# Working through a helical minibinder against a glyoxalase/fosfomycin resistance/dioxygenase domain protein

The target is a glyoxalase/fosfomycin resistance/dioxygenase domain-containing protein; the sequence below may be one domain of it.

Target sequence: MGFSLFINFDGDCRQAVDFYAHAFDSEVQGLMTFSEMPPDPTYVVSEEDRDKVMYCSMMIGGTNVMFSYVPSGMPFTRGNSISPVVSMKKDADVSRAFDRLKAGGTVDMELQTTFWSPLYGMVTDRFGVSWQLMIDE

Starting binder, a 65-residue minibinder: SKMKERILEEAFETAKGLLGSKEEQEKAMKRFKKFVSELDELDRQAALALMYIYYKLFDEKRKQQ

Modelled complex:
């Protein structure tokens, strides 16, 4: 039994997934596009959506994280109430992921020593996802 | 791969069945439970996620009618 995370995107899921794979030195797994959806007369995938990511995943911090694009016309809201935390053992790994994640985004807290971690930082990436990165000791 | 195609098909058919009659829902759930019980963890996560995605698509389309 475990925990996982499903992060949804509106219109930029492919770019986000490629960005995270680079940021975390991970690989996209199980990529399926809406063009692979079985045909059905009651739901026709729009031309705009056919090549979009219907599902994929990747390992981040030892957890399989799932991703999908929310098709055109479906409701979507990205709030601020959930912020993934990624713990790593080496300073270099934390620093590398943090530096990659902040590209085009906003640093909410620079990597620094805190009373709960020798290296901790907060960043909201260019897609609006807020991350916390820290050393796991 | 053949497993990827099976996952797509099973998730799709289950989502459609869940929006049908009570008898269709029961049949769909029984078939889906058997299918996912034989999958490894990653494939099971994918199958459940795709079933949810399909269900939301069909349900939202139905509401727009």
């Amino acid at each position: 039994m475990g925990f996982s995370l499903f992060i949804n995107f509106d219109g930029d899921c492919r770019q986000a997934v490629d960005f995270y794979a680079h940021a975390f030195d991970s690989e996209v797994q199980g990529l399926m596009t809406f063009s692979e959806m079985p045909p059905d007369p009651t739901y026709v995938v729009s031309e705009e959506d056919r090549d979009k990511v219907m599902y994929c995943s990747m390992m981040i911090g030892g957890t399989n994280v799932m991703f999908s694009y929310v098709p055109s016309g479906m409701p979507f809201t990205r709030g601020n109430s959930i912020s993934p935390v990624v713990s790593m053992k080496k300073d270099a790994d934390v620093s590398r992921a943090f530096d990659r994640l902040k590209a085009g985004g906003t640093v909410d807290m620079e990597l620094q020593t805190t009373f709960w971690s020798p290296l901790y930082g907060m960043v909201t990436d260019r897609f609006g996802v807020s991350w916390q990165l820290m050393i796991d000791e | 791969s053949k497993m990827k195609e099976r996952i797509l098909e099973e998730a799709f058919e289950t989502a459609k069945g869940l929006l049908g009659s009570k008898e269709e829902q029961e049949k769909a759930m029984k078939r889906f439970k058997k299918f996912v019980s034989e999958l490894d963890e990653l494939d099971r996560q994918a199958a459940l996620a795709l079933m949810y995605i399909y269900y939301k698509l069909f349900d939202e389309k139905r509401k727009q009618q």

The structures here are computed models, and every binding change is what a computational model predicts, not something anyone observed.

## 1. F12H and E60F

Both changes were on the binder. F12, on helix 1, packed against the target's M37, P38 and D40. E60, near the end of helix 3, touched only M74.

The way I see it, F12H with E60F is a predicted gain for binding, so both went into the working design. H12 gave up M37 but kept P38 and D40 and added a hydrogen bond to D40. F60 covered G73, M74 and P75. Likely reason: histidine can hydrogen-bond to an acid where phenylalanine cannot, and an aromatic ring suits M74 and P75 better than a charge does. The round can't say which change mattered more.

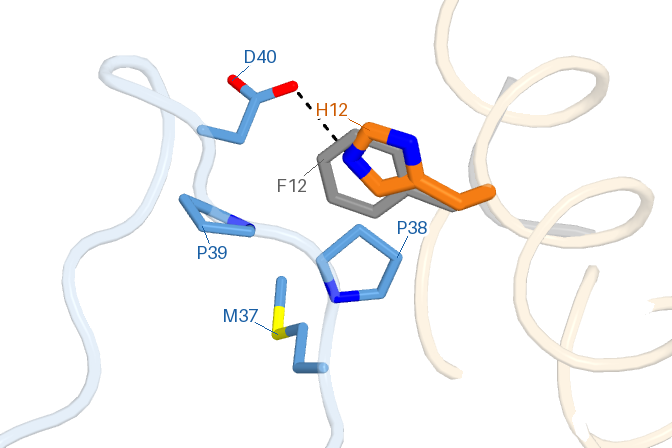
The F12H change beside target residues M37, P38, P39 and D40, with the old side chain in gray, the new one in orange and the target in blue. In every panel, a dashed line is a polar contact in that particular model; the text counts only contacts that most of the models share.

## 2. L50F and L57F

Two helix 3 leucines became phenylalanines. L50 sat against the target's M32, M54 and Y55, while L57 was in contact with M37, Y43, P71 and M74.

Annotation for L50F plus L57F: probably a worse binder, by prediction. Neither change was kept. The model didn't settle on a reliable placement for the complex, so there are no new contacts to read. Phenylalanine is bulkier and more rigid than leucine, and one or both sites may not have had room for it.

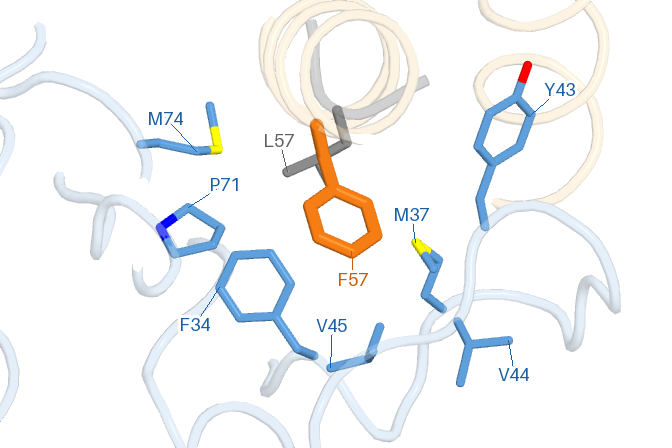
The L57F change, drawn with target residues including M37, Y43, P71 and M74.

## 3. I53T and F58Q

These were two more helix 3 positions. I53 packed on the target's M54, and F58 lay against M37, D40, T42 and Y43. Both replacements are more polar.

The complex between the target and the I53T, F58Q variant is predicted to bind less tightly than the working design, which stayed as it was. Again the modelled pose was too uncertain to give contacts. My inference is that trading greasy side chains for polar ones cost hydrophobic contact, though the pair can't be separated.

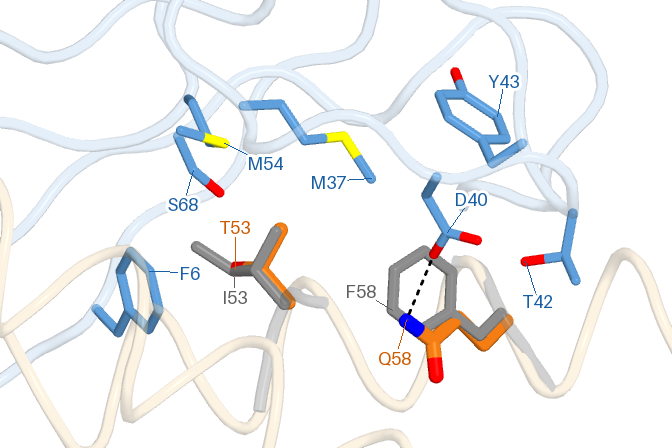
The F58Q and I53T changes near target residues M37, D40, T42, Y43 and M54.

## 4. I7L and A46R

I7, on helix 1, was only marginally in contact with the target's M32. A46, on helix 3, packed on Y55.

My guess, following the prediction, is that I7L with A46R weakens binding, and both were dropped. L7 was as marginal as I7 had been. R46 still lay on Y55, but the neighboring L50 lost its own contact with that residue. A long, charged arginine may have crowded L50 there, which would make A46R the likelier culprit, though nothing here tests it alone.

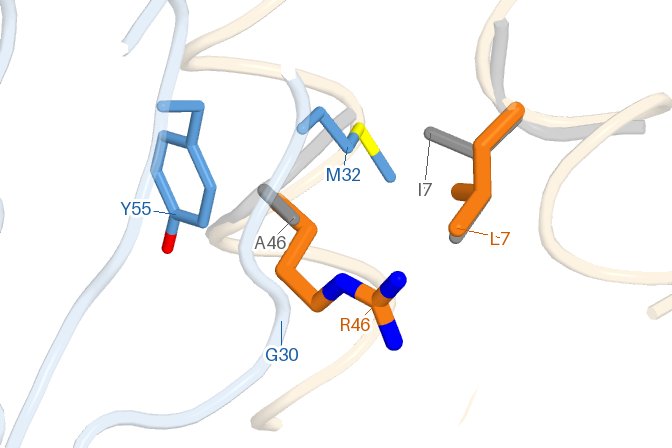
The A46R and I7L changes around target residues G30, M32 and Y55.

## 5. L50F and Y54W

L50F came back, this time with Y54W. L50 still covered the target's M32, M54 and Y55. Y54, one helical turn further along helix 3, touched M37 and M54.

Mutation: L50F and Y54W. Predicted binding call: weakened relative to the working design, which was left alone. No dependable pose came out, so the contacts can't explain the result. Both changes add aromatic bulk, and the simplest inference is that this stretch of the interface has little space for it.

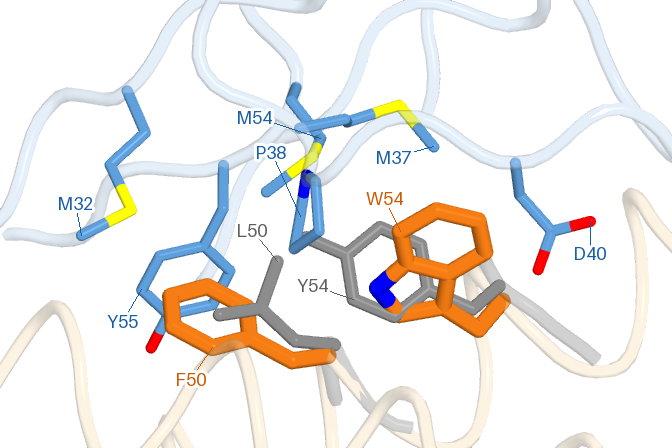
The Y54W and L50F changes near target residues M32, M37, M54 and Y55.

## 6. A46R and F60L

A46R also got a second outing, now with F60L. A46 was on the target's Y55, and F60 was covering G73, M74 and P75.

For the A46R, F60L variant, the predicted binding affinity declines, so A46 and F60 stayed. The model gave no trustworthy arrangement for either new side chain. Leucine is hydrophobic but lacks phenylalanine's flat ring, which may matter beside P75; the arginine could equally be to blame.

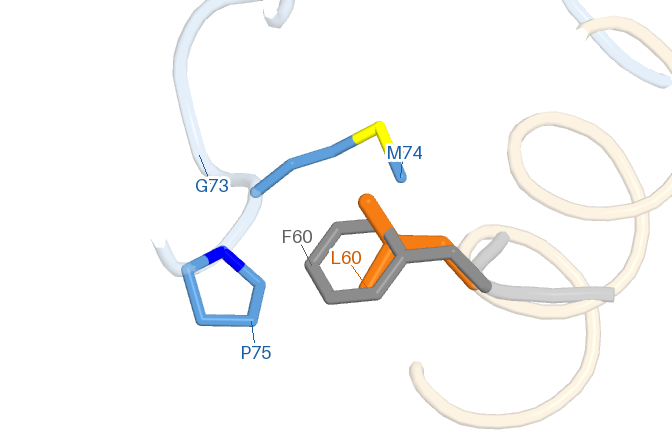
The F60L change next to target residues G73, M74 and P75.

## 7. A46Q and A49Q

Here two small helix 3 alanines became glutamines. A46 packed on the target's Y55, and A49 on F6 and Y55.

The way I see it, A46Q plus A49Q is a loss for binding in the prediction, and neither was carried forward. The contacts alone wouldn't tell you that: Q46 gained a hydrogen bond to the backbone of G30 and a contact with M32, and Q49 added M66. A possible explanation is the cost of burying polar amides beside F6, Y55 and M66.

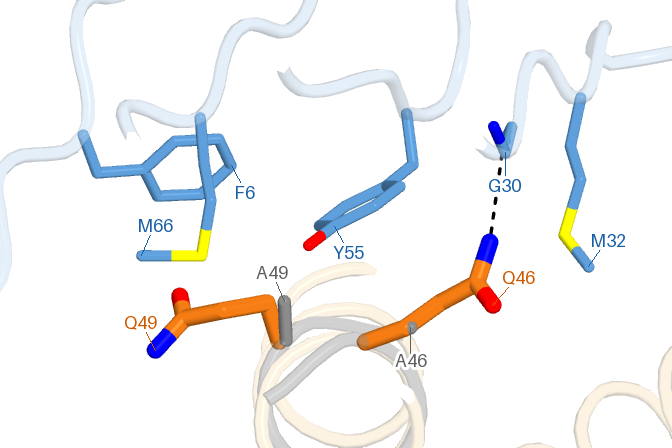
The A49Q and A46Q changes among target residues F6, G30, M32, Y55 and M66.

## 8. A49L and L57F

A49 was tried as leucine, next to another go at L57F. Before the change, A49 touched the target's F6 and Y55, and L57 touched M37, Y43, P71 and M74.

Annotation for A49L with L57F: probably a worse binder, again a computed call. The working design didn't move. With no reliable pose, there's no contact-level explanation. Both replacements are larger than what they replaced, so a poor fit is a reasonable suspicion and no more than that.

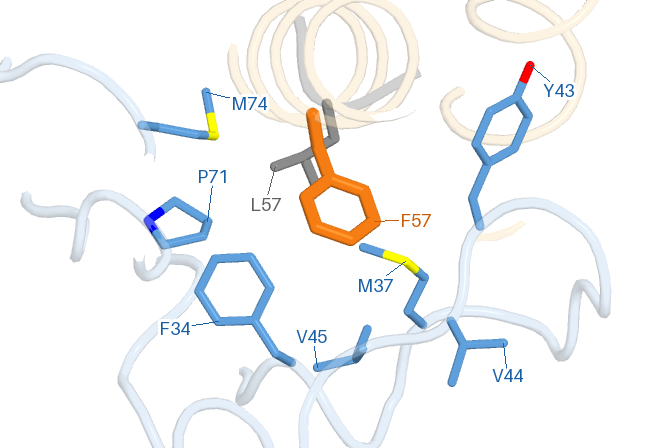
The L57F change, shown with target residues including F34, M37, Y43, P71 and M74.

## 9. Q45E, I53L, F60N and K61E

Four helix 3 changes went in together. Q45 hydrogen-bonded to the target's N64, I53 packed on M54, F60 covered G73, M74 and P75, and K61 lay on Y43.

The complex between the target and this four-change variant is predicted to bind less tightly than the working design, so all four were discarded. E45, L53 and E61 kept the contacts of the residues they replaced. N60 held on to M74 only. The small, polar asparagine covering less of that patch is the visible difference, but four changes at once leave the blame shared.

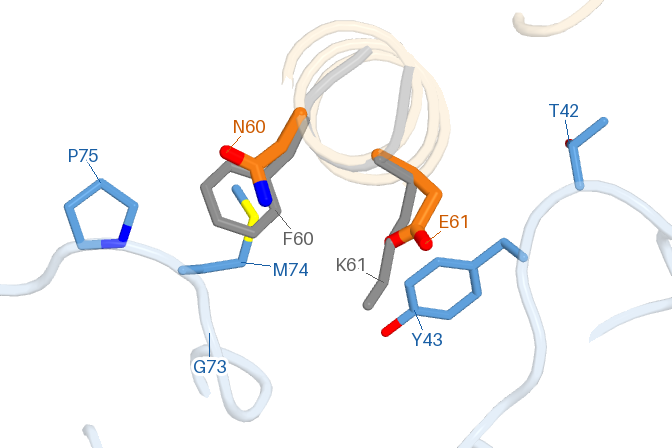
The F60N and K61E changes near target residues T42, Y43, G73, M74 and P75.

## 10. H12M, K16L, I53S and K56R

On helix 1, H12 packed on the target's P38 and D40 and hydrogen-bonded to D40, while K16 formed a salt bridge with D40. On helix 3, I53 sat on M54, and K56 was just within reach of M74.

My guess, from the prediction, is that this set weakens binding severely. None of it was kept. The pose was too unsure to list new contacts, but H12M and K16L together removed both polar partners of an acidic residue, which probably hurt. I53S and K56R can't be judged from this round.

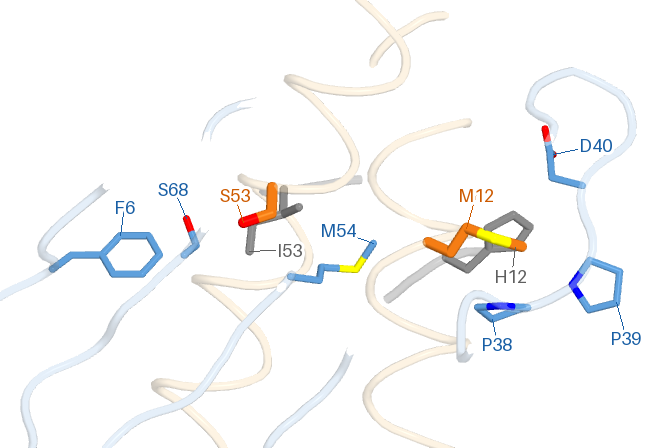
The H12M and I53S changes, drawn with target residues including P38, D40 and M54.

## 11. I53V and L57F

I53 was in contact with the target's M54. L57, one turn along helix 3, reached M37, Y43, P71 and M74.

Mutation: I53V and L57F. Predicted binding call: weakened relative to the working design, which carried on unchanged. This time the pose was readable. V53 swapped M54 for F6, F57 kept only Y43 and P71, and the binder's F58 lost D40 and T42. The phenylalanine seems not to replace leucine's coverage of the two methionines, M37 and M74, though I53V may have contributed.

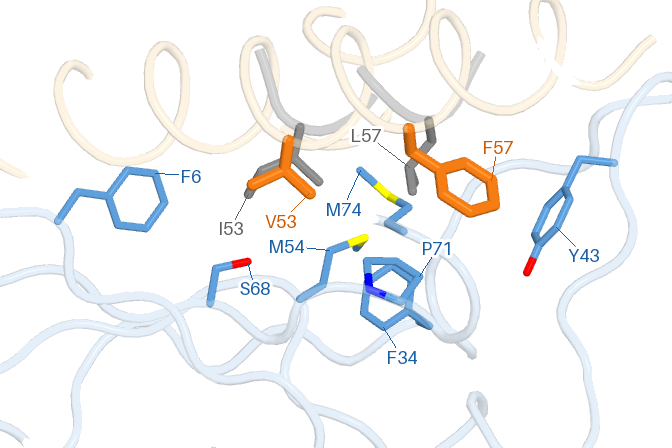
The L57F and I53V changes near target residues F6, Y43, M54, P71 and M74.

## 12. L8N and L57M

L8, on helix 1, packed on the target's M32. L57 was still on M37, Y43, P71 and M74.

For the L8N, L57M variant, the predicted binding affinity improves, and both changes joined the working design. N8 stayed on M32 and added a hydrogen bond to the backbone of E36, something leucine's side chain can't do. M57 let go of M37 and M74 but picked up F34. The new hydrogen bond is the most obvious benefit, with methionine's flexibility perhaps helping; the two weren't tested apart.

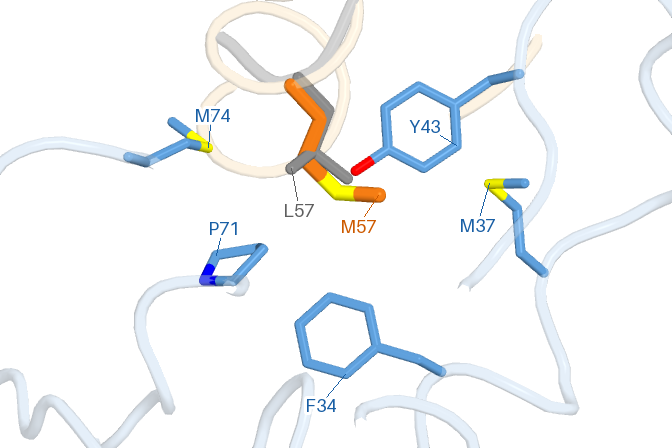
The L57M change beside target residues F34, M37, Y43, P71 and M74.

## 13. A49L and Y54R

A49L returned alongside Y54R. A49 packed on the target's F6 and Y55, and Y54 on M37 and M54.

The way I see it, A49L with Y54R is a heavy loss for binding as modelled, and the working design kept A49 and Y54. Oddly, L49 added M66, and R54 still touched both methionines. Elsewhere, though, K16 lost a hydrogen bond to T42, and I53 came away from M54 and Y55. A charged arginine in place of an aromatic ring between two methionines is a plausible cause.

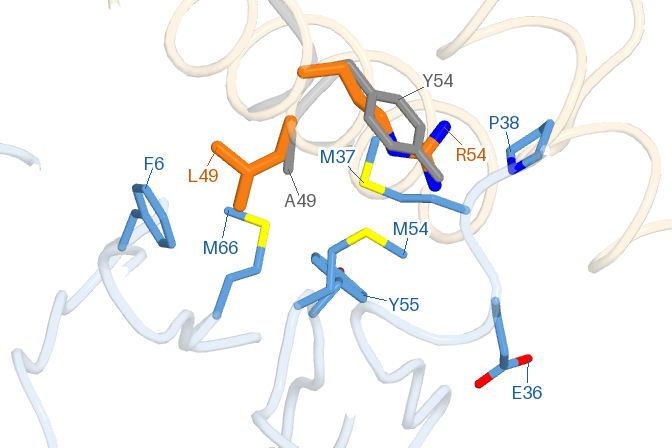
The A49L and Y54R changes near target residues F6, M37, M54, Y55 and M66.

## 14. K4T and K56R

K4, on helix 1, hydrogen-bonded to the backbone of the target's L31 and packed on M32. K56, on helix 3, was at the edge of M74.

Annotation for K4T plus K56R: probably a better binder, according to the model, and both were kept. T4 held only M32, so that end lost a hydrogen bond. R56, however, now hydrogen-bonded to the target's N8 and S68 and packed on M74. Arginine offers more hydrogen-bonding groups than lysine, so R56 looks like the helpful half, by inference only.

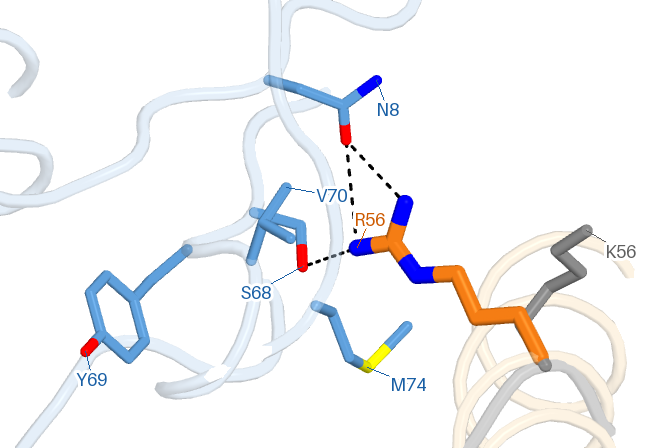
The K56R change with target residues N8, S68, Y69, V70 and M74.

## 15. A49M, L50Y, Y52R and R56M

All four sit on helix 3. A49 packed on the target's Y55, L50 on M32, M54 and Y55, and Y52 on F6. R56 had its hydrogen bonds to the target's N8 and S68, plus M74.

The complex between the target and this variant is predicted to bind far less tightly than the working design, and everything was reverted. M49 reached F6 and M66 as well, Y50 gained a hydrogen bond to the backbone of G30, and R52 stayed on F6. M56 lost both hydrogen bonds, which an uncharged methionine can't replace. That is the clearest deficit, but not a proven cause.

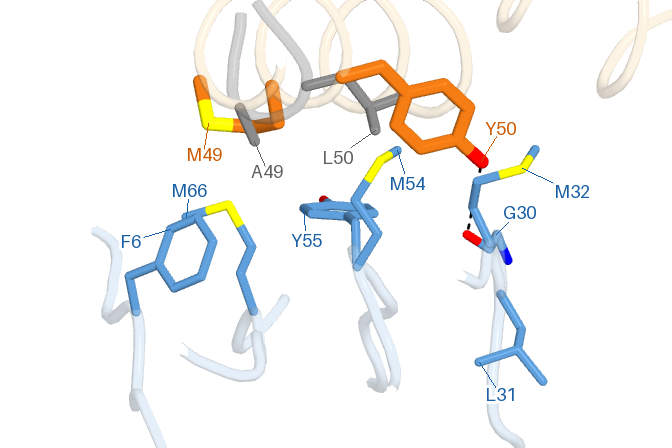
The L50Y and A49M changes among target residues F6, G30, M32, M54, Y55 and M66.

## 16. H12F, L42E, A46S and F60Y

H12 packed on the target's M37, P38 and D40 and hydrogen-bonded to D40. On helix 3, L42 lay on N64, A46 on Y55, and F60 on G73, M74 and P75.

My guess, going by the model, is that this combination weakens binding a great deal, so the working design was left intact. S46 and Y60 each gained a hydrogen bond, to Y55 and to the backbone of G73. Against that, F12 lost the one to D40, E42 left N64, and K16 lost contacts with D40 and T42. Losing polar pairing around D40 fits the result.

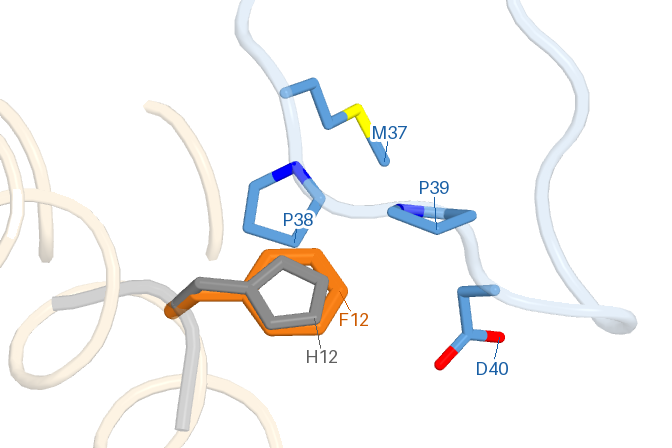
The H12F change beside target residues M37, P38, P39 and D40.

## 17. T4R, E9Q, A49V and L50V

On helix 1, T4 packed on the target's M32, and E9 was barely in range of P38. On helix 3, A49 lay on Y55, and L50 on M32, M54 and Y55.

Mutation: T4R, E9Q, A49V and L50V. Predicted binding call: improved relative to the working design, which took on all four. R4 formed a salt bridge with E36, hydrogen-bonded to the backbone of L31 and packed on G30 and M32. V49 covered F6, Y55 and M66, V50 gave up M54, and Q9 was as peripheral as E9. The opposite charges of R4 and E36 offer the plainest explanation, though no single change was isolated.

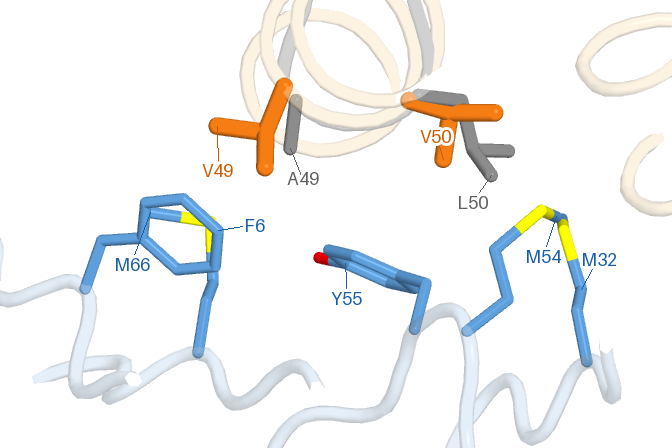
The L50V and A49V changes near target residues F6, M32, M54, Y55 and M66.

## 18. Q45S and R56L

Q45 hydrogen-bonded to the target's N64. R56 hydrogen-bonded to the target's N8 and S68 and packed on M74.

For the Q45S, R56L variant, the predicted binding affinity declines sharply. Neither change was adopted. S45 hovered at the edge of Y55 and M66, L56 at the edge of M74, and all of those hydrogen bonds were gone. Serine is shorter than glutamine, and leucine can't hydrogen-bond through its side chain, so both swaps probably removed useful polar contacts.

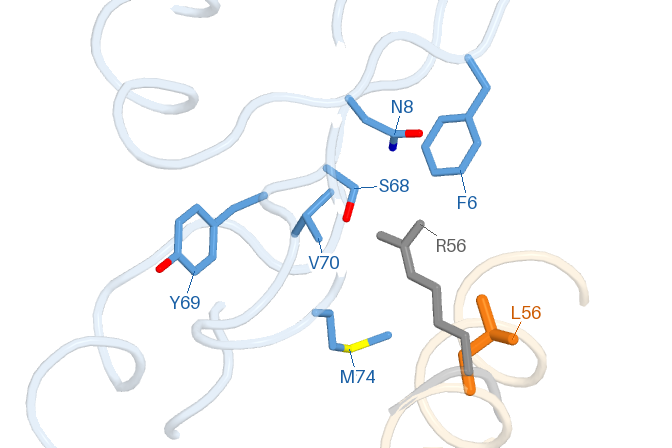
The R56L change near target residues N8, S68 and M74, among others.

## 19. H12R and F60E

H12 packed on the target's M37, P38 and D40, with its hydrogen bond to D40. F60 was over G73, M74 and P75.

The way I see it, H12R with F60E is a large loss for binding, in the model's terms, and the working design stood. R12 did form a salt bridge with D40, but K16 lost its packing on D40 and its hydrogen bond to T42, and N8 lost the backbone of E36. E60 kept only M74. A second positive charge next to K16 may have disturbed it, while the acid at 60 gave up aromatic cover.

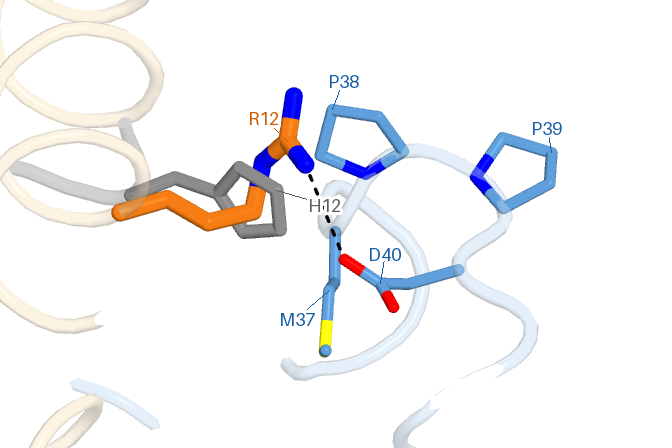
The H12R change with target residues M37, P38, P39 and D40.

## What this target wants from a binder

The best design overall is the one from round 17, predicted to bind far better than the starting binder.

Final binder sequence: SKMRERINQEAHETAKGLLGSKEEQEKAMKRFKKFVSELDELDRQAALVVMYIYYRMFDFKRKQQ

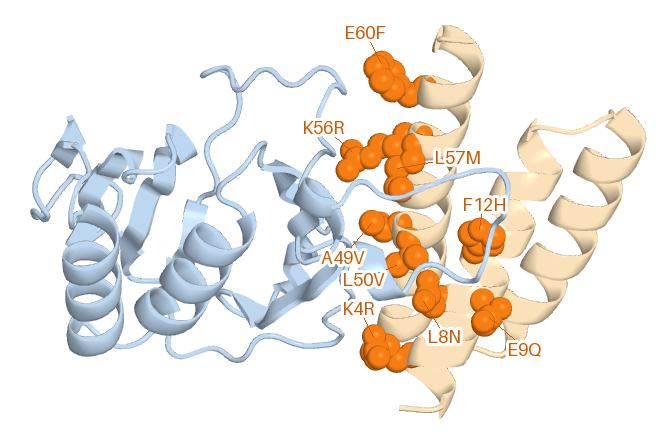
The whole final complex, with the target in pale blue, the binder in pale orange and the side chains that differ from the start as orange spheres.

The predictions favor a helix 1 that handles the polar rim. Position 4 suits a long positive side chain facing E36, although threonine was tolerated in one improved combination. Position 8 suits asparagine, which reaches the backbone of E36. Histidine at 12 and lysine at 16 share D40; methionine, phenylalanine and arginine at 12 all appeared in much weaker combinations.

Helix 3 supplies the hydrophobic core. Valine at 49 and 50 came with a gain, while larger side chains at either position, and glutamine at 49, came with losses. Alanine at 46 and isoleucine at 53 were never bettered. Tyrosine at 54 and phenylalanine at 58 are also best left alone on this evidence. Position 57 accepted methionine but not phenylalanine, and 60 favors phenylalanine over M74 and P75.

Two polar spots on that helix deserve care: glutamine at 45 for N64, and arginine at 56 for the target's N8 and S68.

What to avoid, then, is extra bulk in the middle of helix 3, polar or charged groups against the methionines, and the loss of polar partners for D40, N8 and S68. Most of these changes were tried in company, so treat each lesson as a lean in the predictions. Extra contacts alone didn't guarantee a better prediction, either.